Substitutions in a minibinder against a PhoU domain-containing protein

The target is a PhoU domain-containing protein from Sphingomonadales.

Target sequence: MTKRIDETSASLCAAVADEIRHARDLIEGLATQLVSDERFVTDYLDALQAFDLIIQHMDESADLLGRVADGHDIAGALARIRLNVMQHRLNNALAGE

Starting binder sequence: SLSFEEFAARHPGRMVLLAVYHVLEKRPSIDEGLKEEILSILAKPREEASIEELEKLYEKVEKNIKDERARKIILRSIKILIKYYEELENQ

This is the structural model for those sequences.
């Protein structure tokens, strides 16, 4: 039976997921500070939606890598992505291999 | 049960929802029933959200929130969510 990925590659995926979560936490902190600033929100509420989208992409990316590190096969790991545009792009990227 | 901030963190338009939450929290003069209605409708999960309901809320906020900055932020928040759900329907 074919193994999903080796132990070294799994460790790398887990480490990258952690780095993404670190960066996501920094962006989350900034977004939370800005969203509570009424003067900023008055003029830039639409732009704050971009933070939410960025954070969603980072969460999905880290969760994907975490699933791969936990031994899920690639197709199964991709199928659990909730952000449809990201799932489509990643499926296309893998098909080009 | 989840706190409001924990629930908002899981909502796909959570920045909009958090902005409205903060604006309403700062204004004790706004009717608490209206605040609850605004937050309840904005917080609906994607599967339960209704563009028609959001449009009705828009009119209600326009007529009943007298604080200019709060009204502006809440009305824009509703518009952002309507646009978001319209784009999802068109995908």
């Amino acid at each position: 039976m074919t193994k999903r990925i080796d132990e070294t590659s799994a460790s790398l995926c887990a480490a990258v997921a952690d780095e993404i979560r670190h960066a996501r936490d920094l962006i989350e902190g900034l977004a939370t500070q800005l969203v509570s600033d009424e003067r900023f929100v008055t003029d830039y509420l639409d732009a704050l939606q971009a933070f939410d989208l960025i954070i969603q992409h980072m969460d999905e990316s880290a969760d994907l890598l975490g699933r791969v590190a936990d031994g899920h096969d690639i197709a199964g790991a991709l199928a659990r992505i909730r952000l449809n545009v990201m799932q489509h792009r990643l499926n296309n990227a893998l098909a080009g291999e | 049960s989840l706190s409001f901030e924990e629930f908002a963190a899981r909502h796909p338009g959570r920045m909009v929802l958090l902005a409205v939450y903060h604006v309403l929290e700062k204004r004790p003069s706004i009717d608490e029933g209206l605040k609850e209605e605004i937050l309840s409708i904005l917080a609906k999960p994607r599967e339960e959200a209704s563009i028609e309901e959001l449009e009705k809320l828009y009119e209600k906020v326009e007529k009943n929130i007298k604080d200019e900055r709060a009204r502006k932020i809440i009305l824009r928040s509703i518009k952002i969510l309507i646009k978001y759900y319209e784009e999802l329907e068109n995908q």

All structures and binding effects described here are predictions from modelled interfaces, not measurements.

The first design carries M15E. The binder's Met15, in its second helix, lies against target Ala31, Val35, Leu48 and Asp52. The design comes out far behind the starting sequence in the prediction. No reliable binding mode is found, probably because glutamate brings a negative charge into a largely nonpolar patch, next to an aspartate.

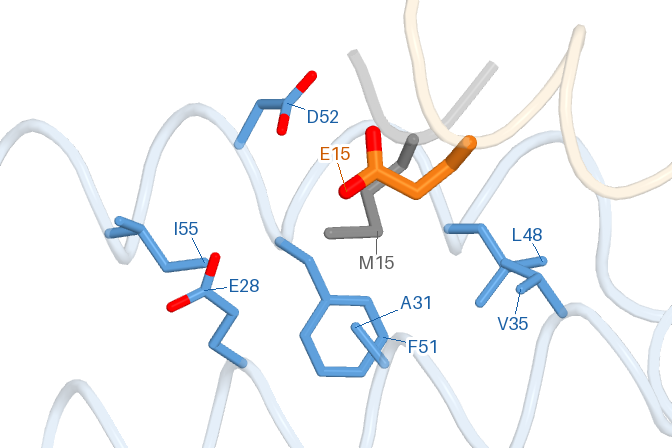
M15E near target Ala31, Val35, Leu48 and Asp52, with the old side chain gray, the new one orange and target residues blue. Here and below, any dashes link polar atoms that lie close in one sampled model; the description keeps to bonds found in a majority of the models.

In V16R/R69H/R76L, the binder's Val16 grazes target Leu45 and Gln49, while in the fifth helix Arg69 forms a salt bridge with target Glu38, and Arg76 pairs with target Asp46 and rests on Leu45. Predicted binding is essentially unchanged, and the starting sequence is kept. Arg16 and Leu76 lie against target Leu45, and His69 against Glu38. The salt bridges go, as do binder Lys72's contact with target Thr42 and Ile80's with Gln49, so gains and losses may cancel.

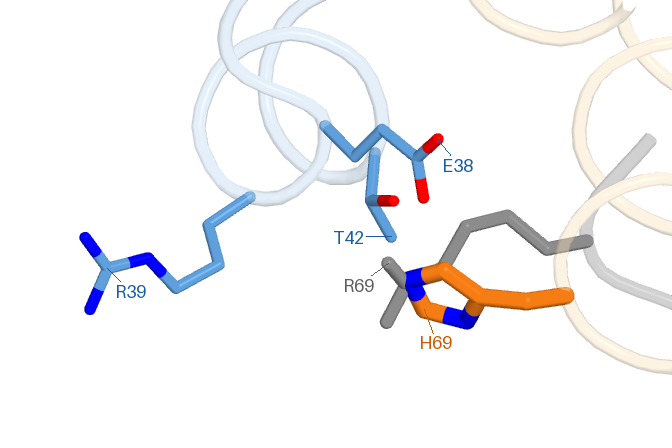
R69H beside target Glu38, Arg39 and Thr42.

L18K/V23T/R76I alters binder Leu18, which sits on target Val35, Val23, which sits on target Glu38, and again Arg76. This design underperforms in silico. Lys18 and Thr23 only brush the target, and Ile76 keeps Leu45 but cannot pair with Asp46. Weaker nonpolar packing is a plausible cause, though no substitution is isolated.

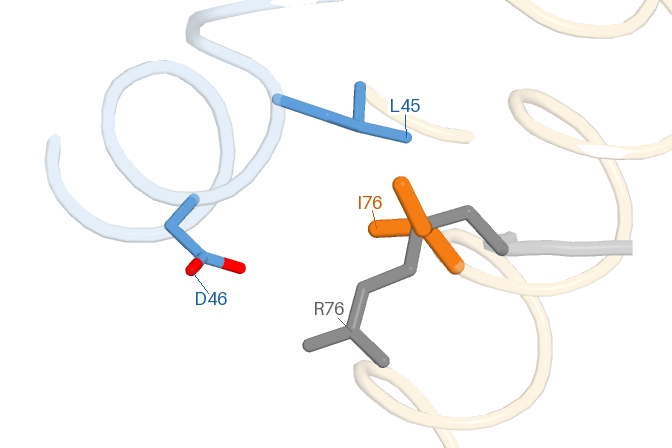
R76I beside target Leu45 and Asp46.

G13T/A19Q/R76S replaces the binder's Gly13, a loop residue skimming target Gln49 and Asp52, and Ala19, which meets target Val41, along with Arg76. It is predicted to bind much more weakly. The model gives no dependable complex to inspect. Glutamine may crowd a nonpolar site, and serine is probably too short to cover target Leu45.

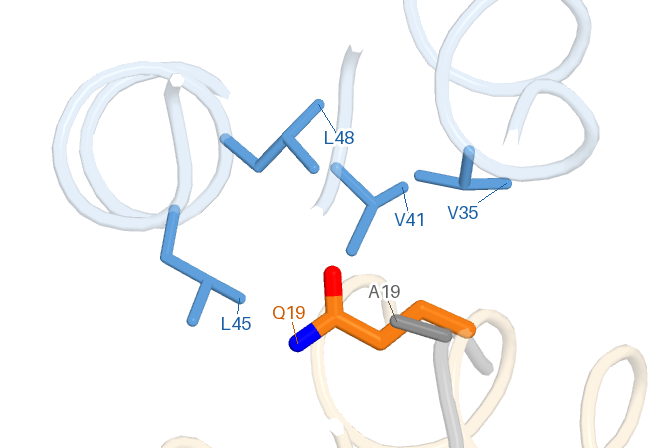
A19Q among target Val35, Val41, Leu45 and Leu48.

R69Q changes only the arginine that pairs with target Glu38. The design draws level with the starting sequence in the prediction and is not adopted. Gln69 makes only glancing contact with target Glu38, Arg39 and Thr42, which suggests that this salt bridge is dispensable.

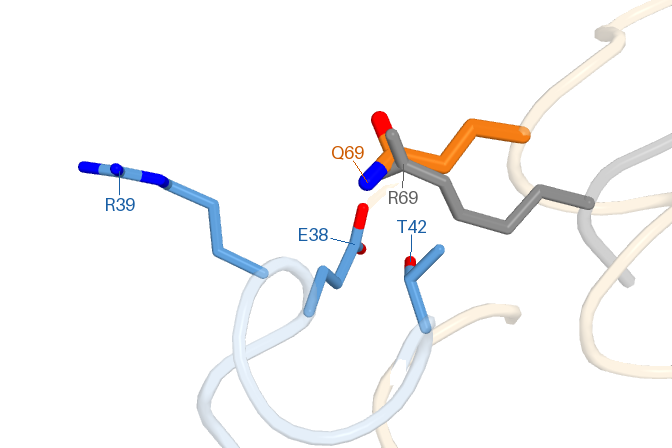
R69Q beside target Glu38, Arg39 and Thr42.

V16A shortens the valine that lightly touches target Leu45 and Gln49. It outperforms the starting sequence in silico and becomes the best design so far. Ala16 touches the same residues just as lightly, while binder Arg14 now lies against target Asp52. The smaller side chain may let the helix settle, although the contacts offer little explanation.

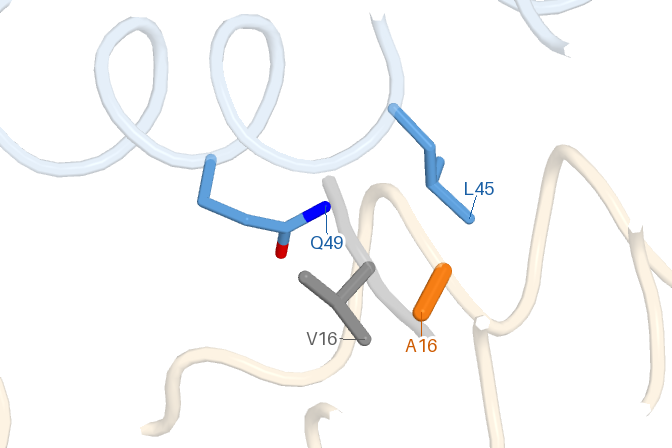
V16A beside target Leu45 and Gln49.

On this background, K26R replaces a binder lysine that hydrogen-bonds to the backbone of target Ser36 and pairs with Glu38. The prediction shows no real difference, and the lysine stays. Arg26 makes the same interactions, so either long, positive side chain seems to serve.

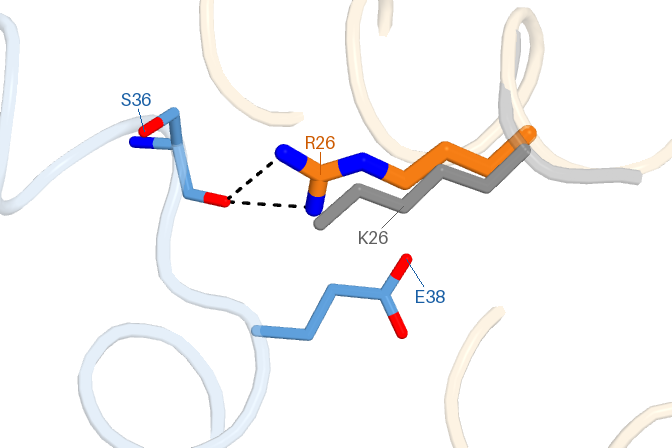
K26R beside target Ser36 and Glu38.

R14Y/R69D/R76V removes Arg14, which forms salt bridges with target Glu28 and Asp52, Arg69, now resting on target Glu38 and Arg39, and Arg76, the partner of target Asp46. The design falls far behind the best design so far in the prediction. The binder shifts: Tyr14 scarcely reaches target Asp52, Asp69 has no lasting contact, and Val76 retains only Leu45. Losing so much positive charge and adding an aspartate probably suits this acidic surface poorly.

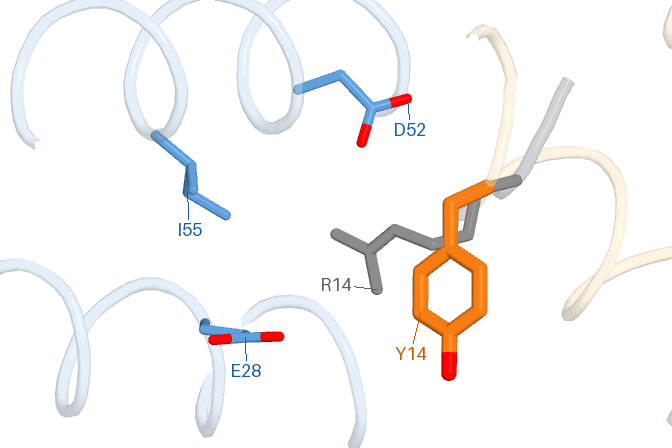
R14Y near target Glu28, Asp52 and Ile55.

M15F/R27Y/I73L changes Met15 in its largely nonpolar patch, the loop residue Arg27, which pairs with target Glu38, and Ile73, which lies on target Glu38 and Val41. Predicted binding is much weaker. No convincing complex emerges. A rigid ring may not fit where flexible methionine does, but the other substitutions could equally be responsible.

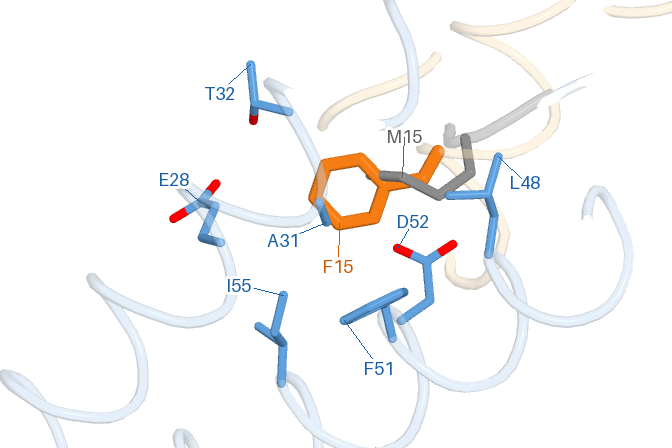
M15F among target Glu28, Ala31, Thr32, Leu48, Phe51, Asp52 and Ile55.

In R10E/A16Q/K26G, binder Arg10 grazes target Asp52 and Ile55, Ala16 grazes Leu45 and Gln49, and Lys26 holds Ser36 and Glu38. This design comes out behind in the prediction. Gln16 lies against target Leu45 and Gln49 and hydrogen-bonds to the Leu45 backbone, but Glu10 and Gly26 make no stable contact, the binder moves, and its Ile80 leaves target Gln49. The new hydrogen bond apparently cannot offset the other changes.

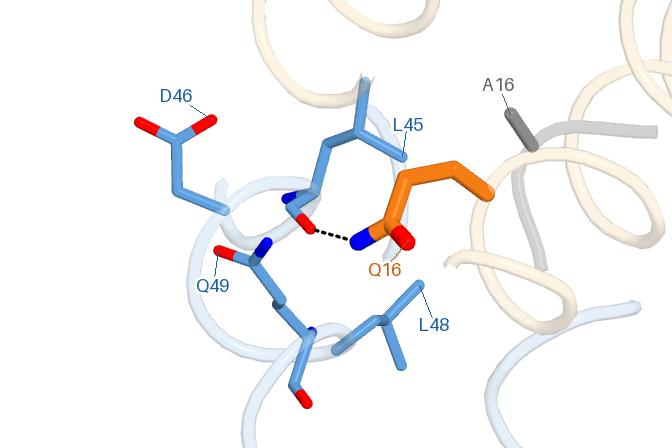
A16Q near target Leu45, Asp46, Leu48 and Gln49.

F7Y/R14H/R69H alters binder Phe7, which has no steady contact with the target, Arg14, paired with target Glu28 and Asp52, and Arg69, on target Glu38 and Arg39. It underperforms the best design so far in silico. Tyr7 remains uninvolved, His69 hydrogen-bonds to target Glu38 and Thr42, and binder Met15 reaches target Phe51. His14 touches Asp52 without the salt bridges. Since His69 was tolerated earlier, position 14 is the likelier source of the loss.

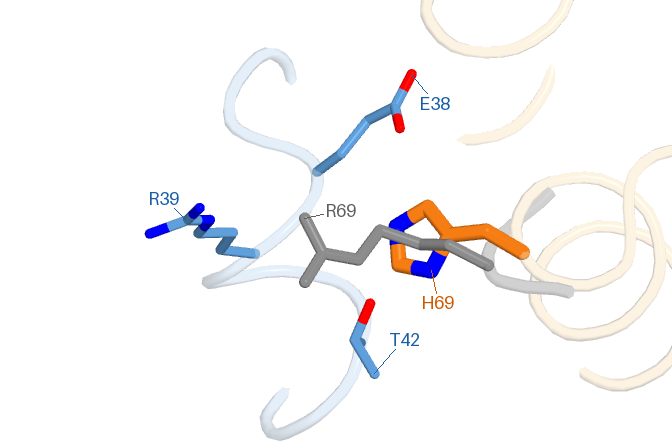
R69H with target Glu38, Arg39 and Thr42.

G13N/R14A/K26R combines changes at Gly13, now without steady target contact, Arg14, the partner of target Glu28 and Asp52, and Lys26, on target Ser36 and Glu38. The design is predicted to bind more tightly and becomes the best design so far. The binder repositions, so that the backbone of Ala14 hydrogen-bonds to target Asp52 and that of Pro12 to target Gln56. Asn13 brushes target Gln49 and Asp52, Arg26 keeps the lysine's interactions, binder Arg69 bonds to target Thr42, and Ala19 leaves target Val41. The Arg14 salt bridges thus appear replaceable: alanine may permit a close backbone approach that tyrosine and histidine do not, although its effect cannot be separated from that of Asn13.

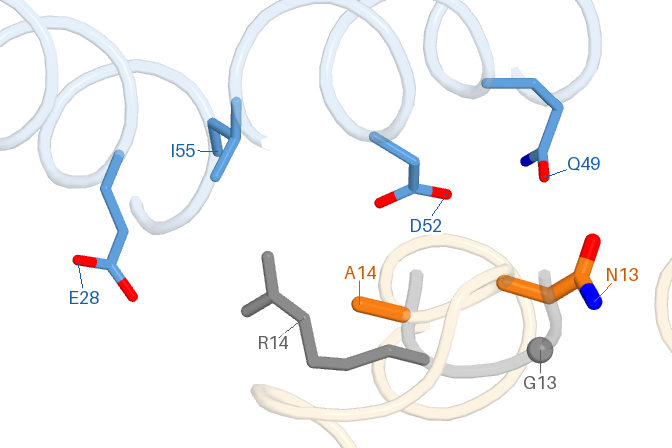
R14A and G13N near target Glu28, Gln49, Asp52 and Ile55.

Next comes S3E/A9R/Y84N. Binder Ala9, in the first helix, just reaches target Glu28, whereas Ser3 and Tyr84 have no regular contact. The design comes out ahead in the prediction, and all its substitutions are carried forward. Arg9 lies along target Glu28 and forms a salt bridge, Glu3 and Asn84 stay out of contact, and binder Arg69 loses its bond to target Thr42. Giving Glu28 a positive partner again is a likely reason, though A9R is not tested alone.

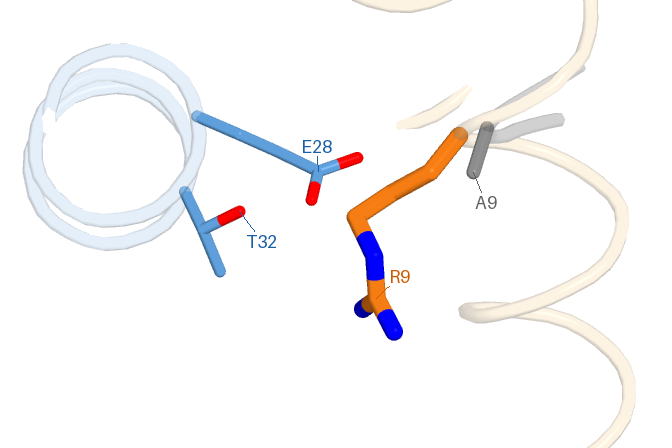
A9R beside target Glu28 and Thr32.

V20A trims a binder valine with no steady hold on the target. The design performs comparably in silico and is set aside. Ala20 also makes no contact. Binder Ala19 gains target Leu45, Ile73 gains Thr42, and Asn84 hydrogen-bonds to Gln49, but these additions bring no evident benefit.

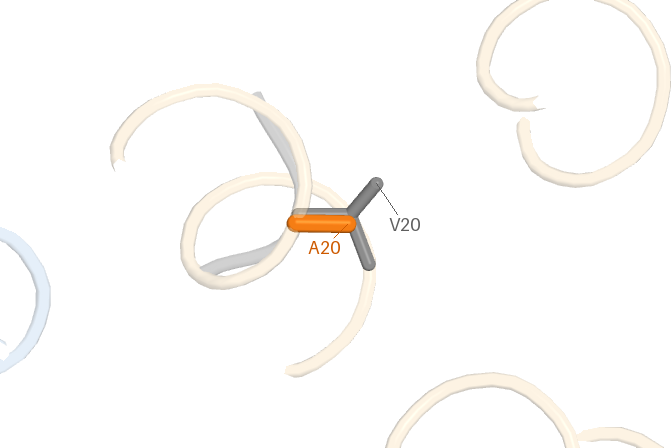
V20A, with no target residue close enough to be drawn.

K79E reverses the charge of a binder lysine that likewise lacks a steady target contact. Predicted binding hardly moves, so the best design so far stands. Glu79 stays clear of the target, which probably explains why the charge is tolerated, and binder Arg69 regains its bond to target Thr42.

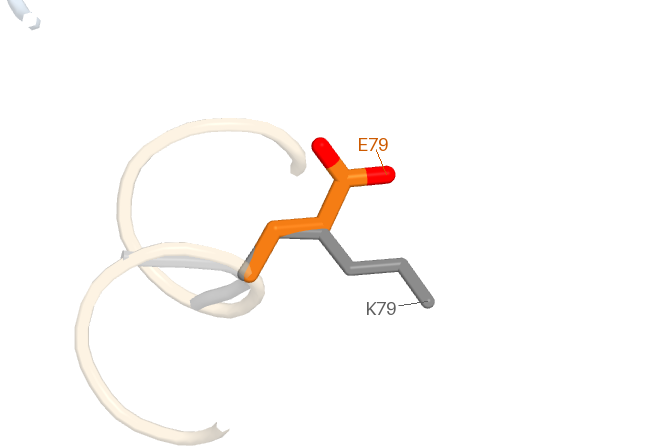
K79E, with no target residue near enough to be shown.

L18A shortens the leucine resting on target Val35. The design is predicted to bind far more weakly. Ala18 still meets Val35, and binder Arg69 loses its salt bridge to target Glu38. Because R69Q gave up that bridge without penalty, the smaller nonpolar surface at position 18 is the more likely cause, in keeping with the setback for the design containing Lys18.

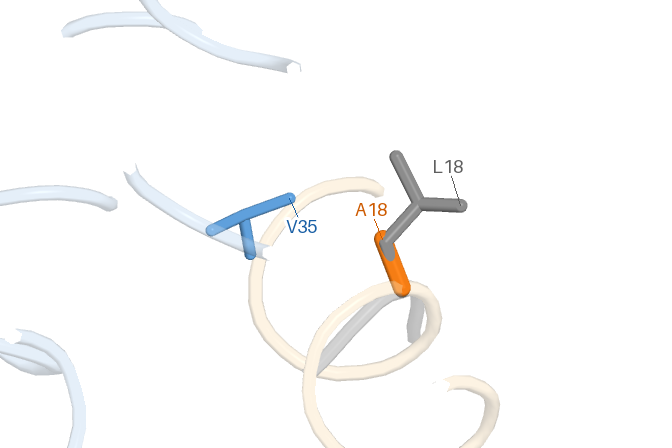
L18A beside target Val35.

The best design overall carries S3E/A9R/G13N/R14A/V16A/K26R/Y84N. It comes out far ahead of the starting sequence in the prediction, and its interface is modelled with confidence.

Final binder sequence: SLEFEEFARRHPNAMALLAVYHVLERRPSIDEGLKEEILSILAKPREEASIEELEKLYEKVEKNIKDERARKIILRSIKILIKNYEELENQ

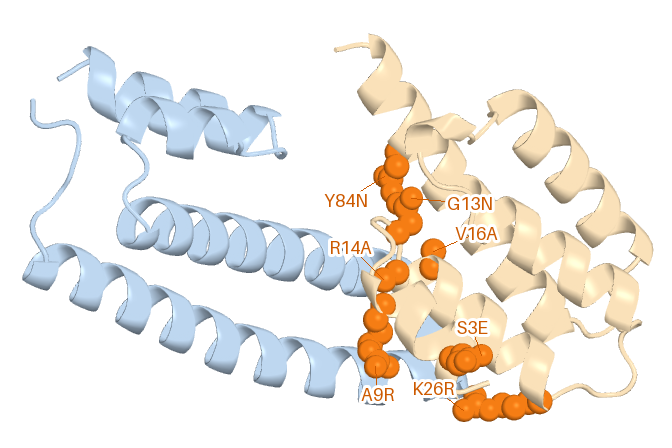
The final complex, with the target pale blue, the binder pale orange and the side chains that differ from the start as orange spheres.

The predictions favor a binder that covers the target's nonpolar patch and meets the surrounding acidic residues with positive charge. Binder Met15 lies on target Ala31, Val35, Leu48 and Phe51, with Leu18 and His22 also on Val35, while Ile73, Arg76 and Ile80 cover target Val41 and Leu45. Around them, binder Arg9 pairs with target Glu28, Arg26 and Arg27 with Glu38, and Arg76 with Asp46. Position 26 accepts lysine or arginine, and position 69 tolerates glutamine. Alanine is favored at 16 and, alongside Asn13, at 14, where the binder's backbone bonds to target Asp52 and nearby Gln56. The predictions argue against a negative charge at 15 or a shortened side chain at 18 and, less firmly because these came in combination, against rings at 14 or 15, lysine at 18, glutamine at 19 and the wholesale removal of positive charge from the interface.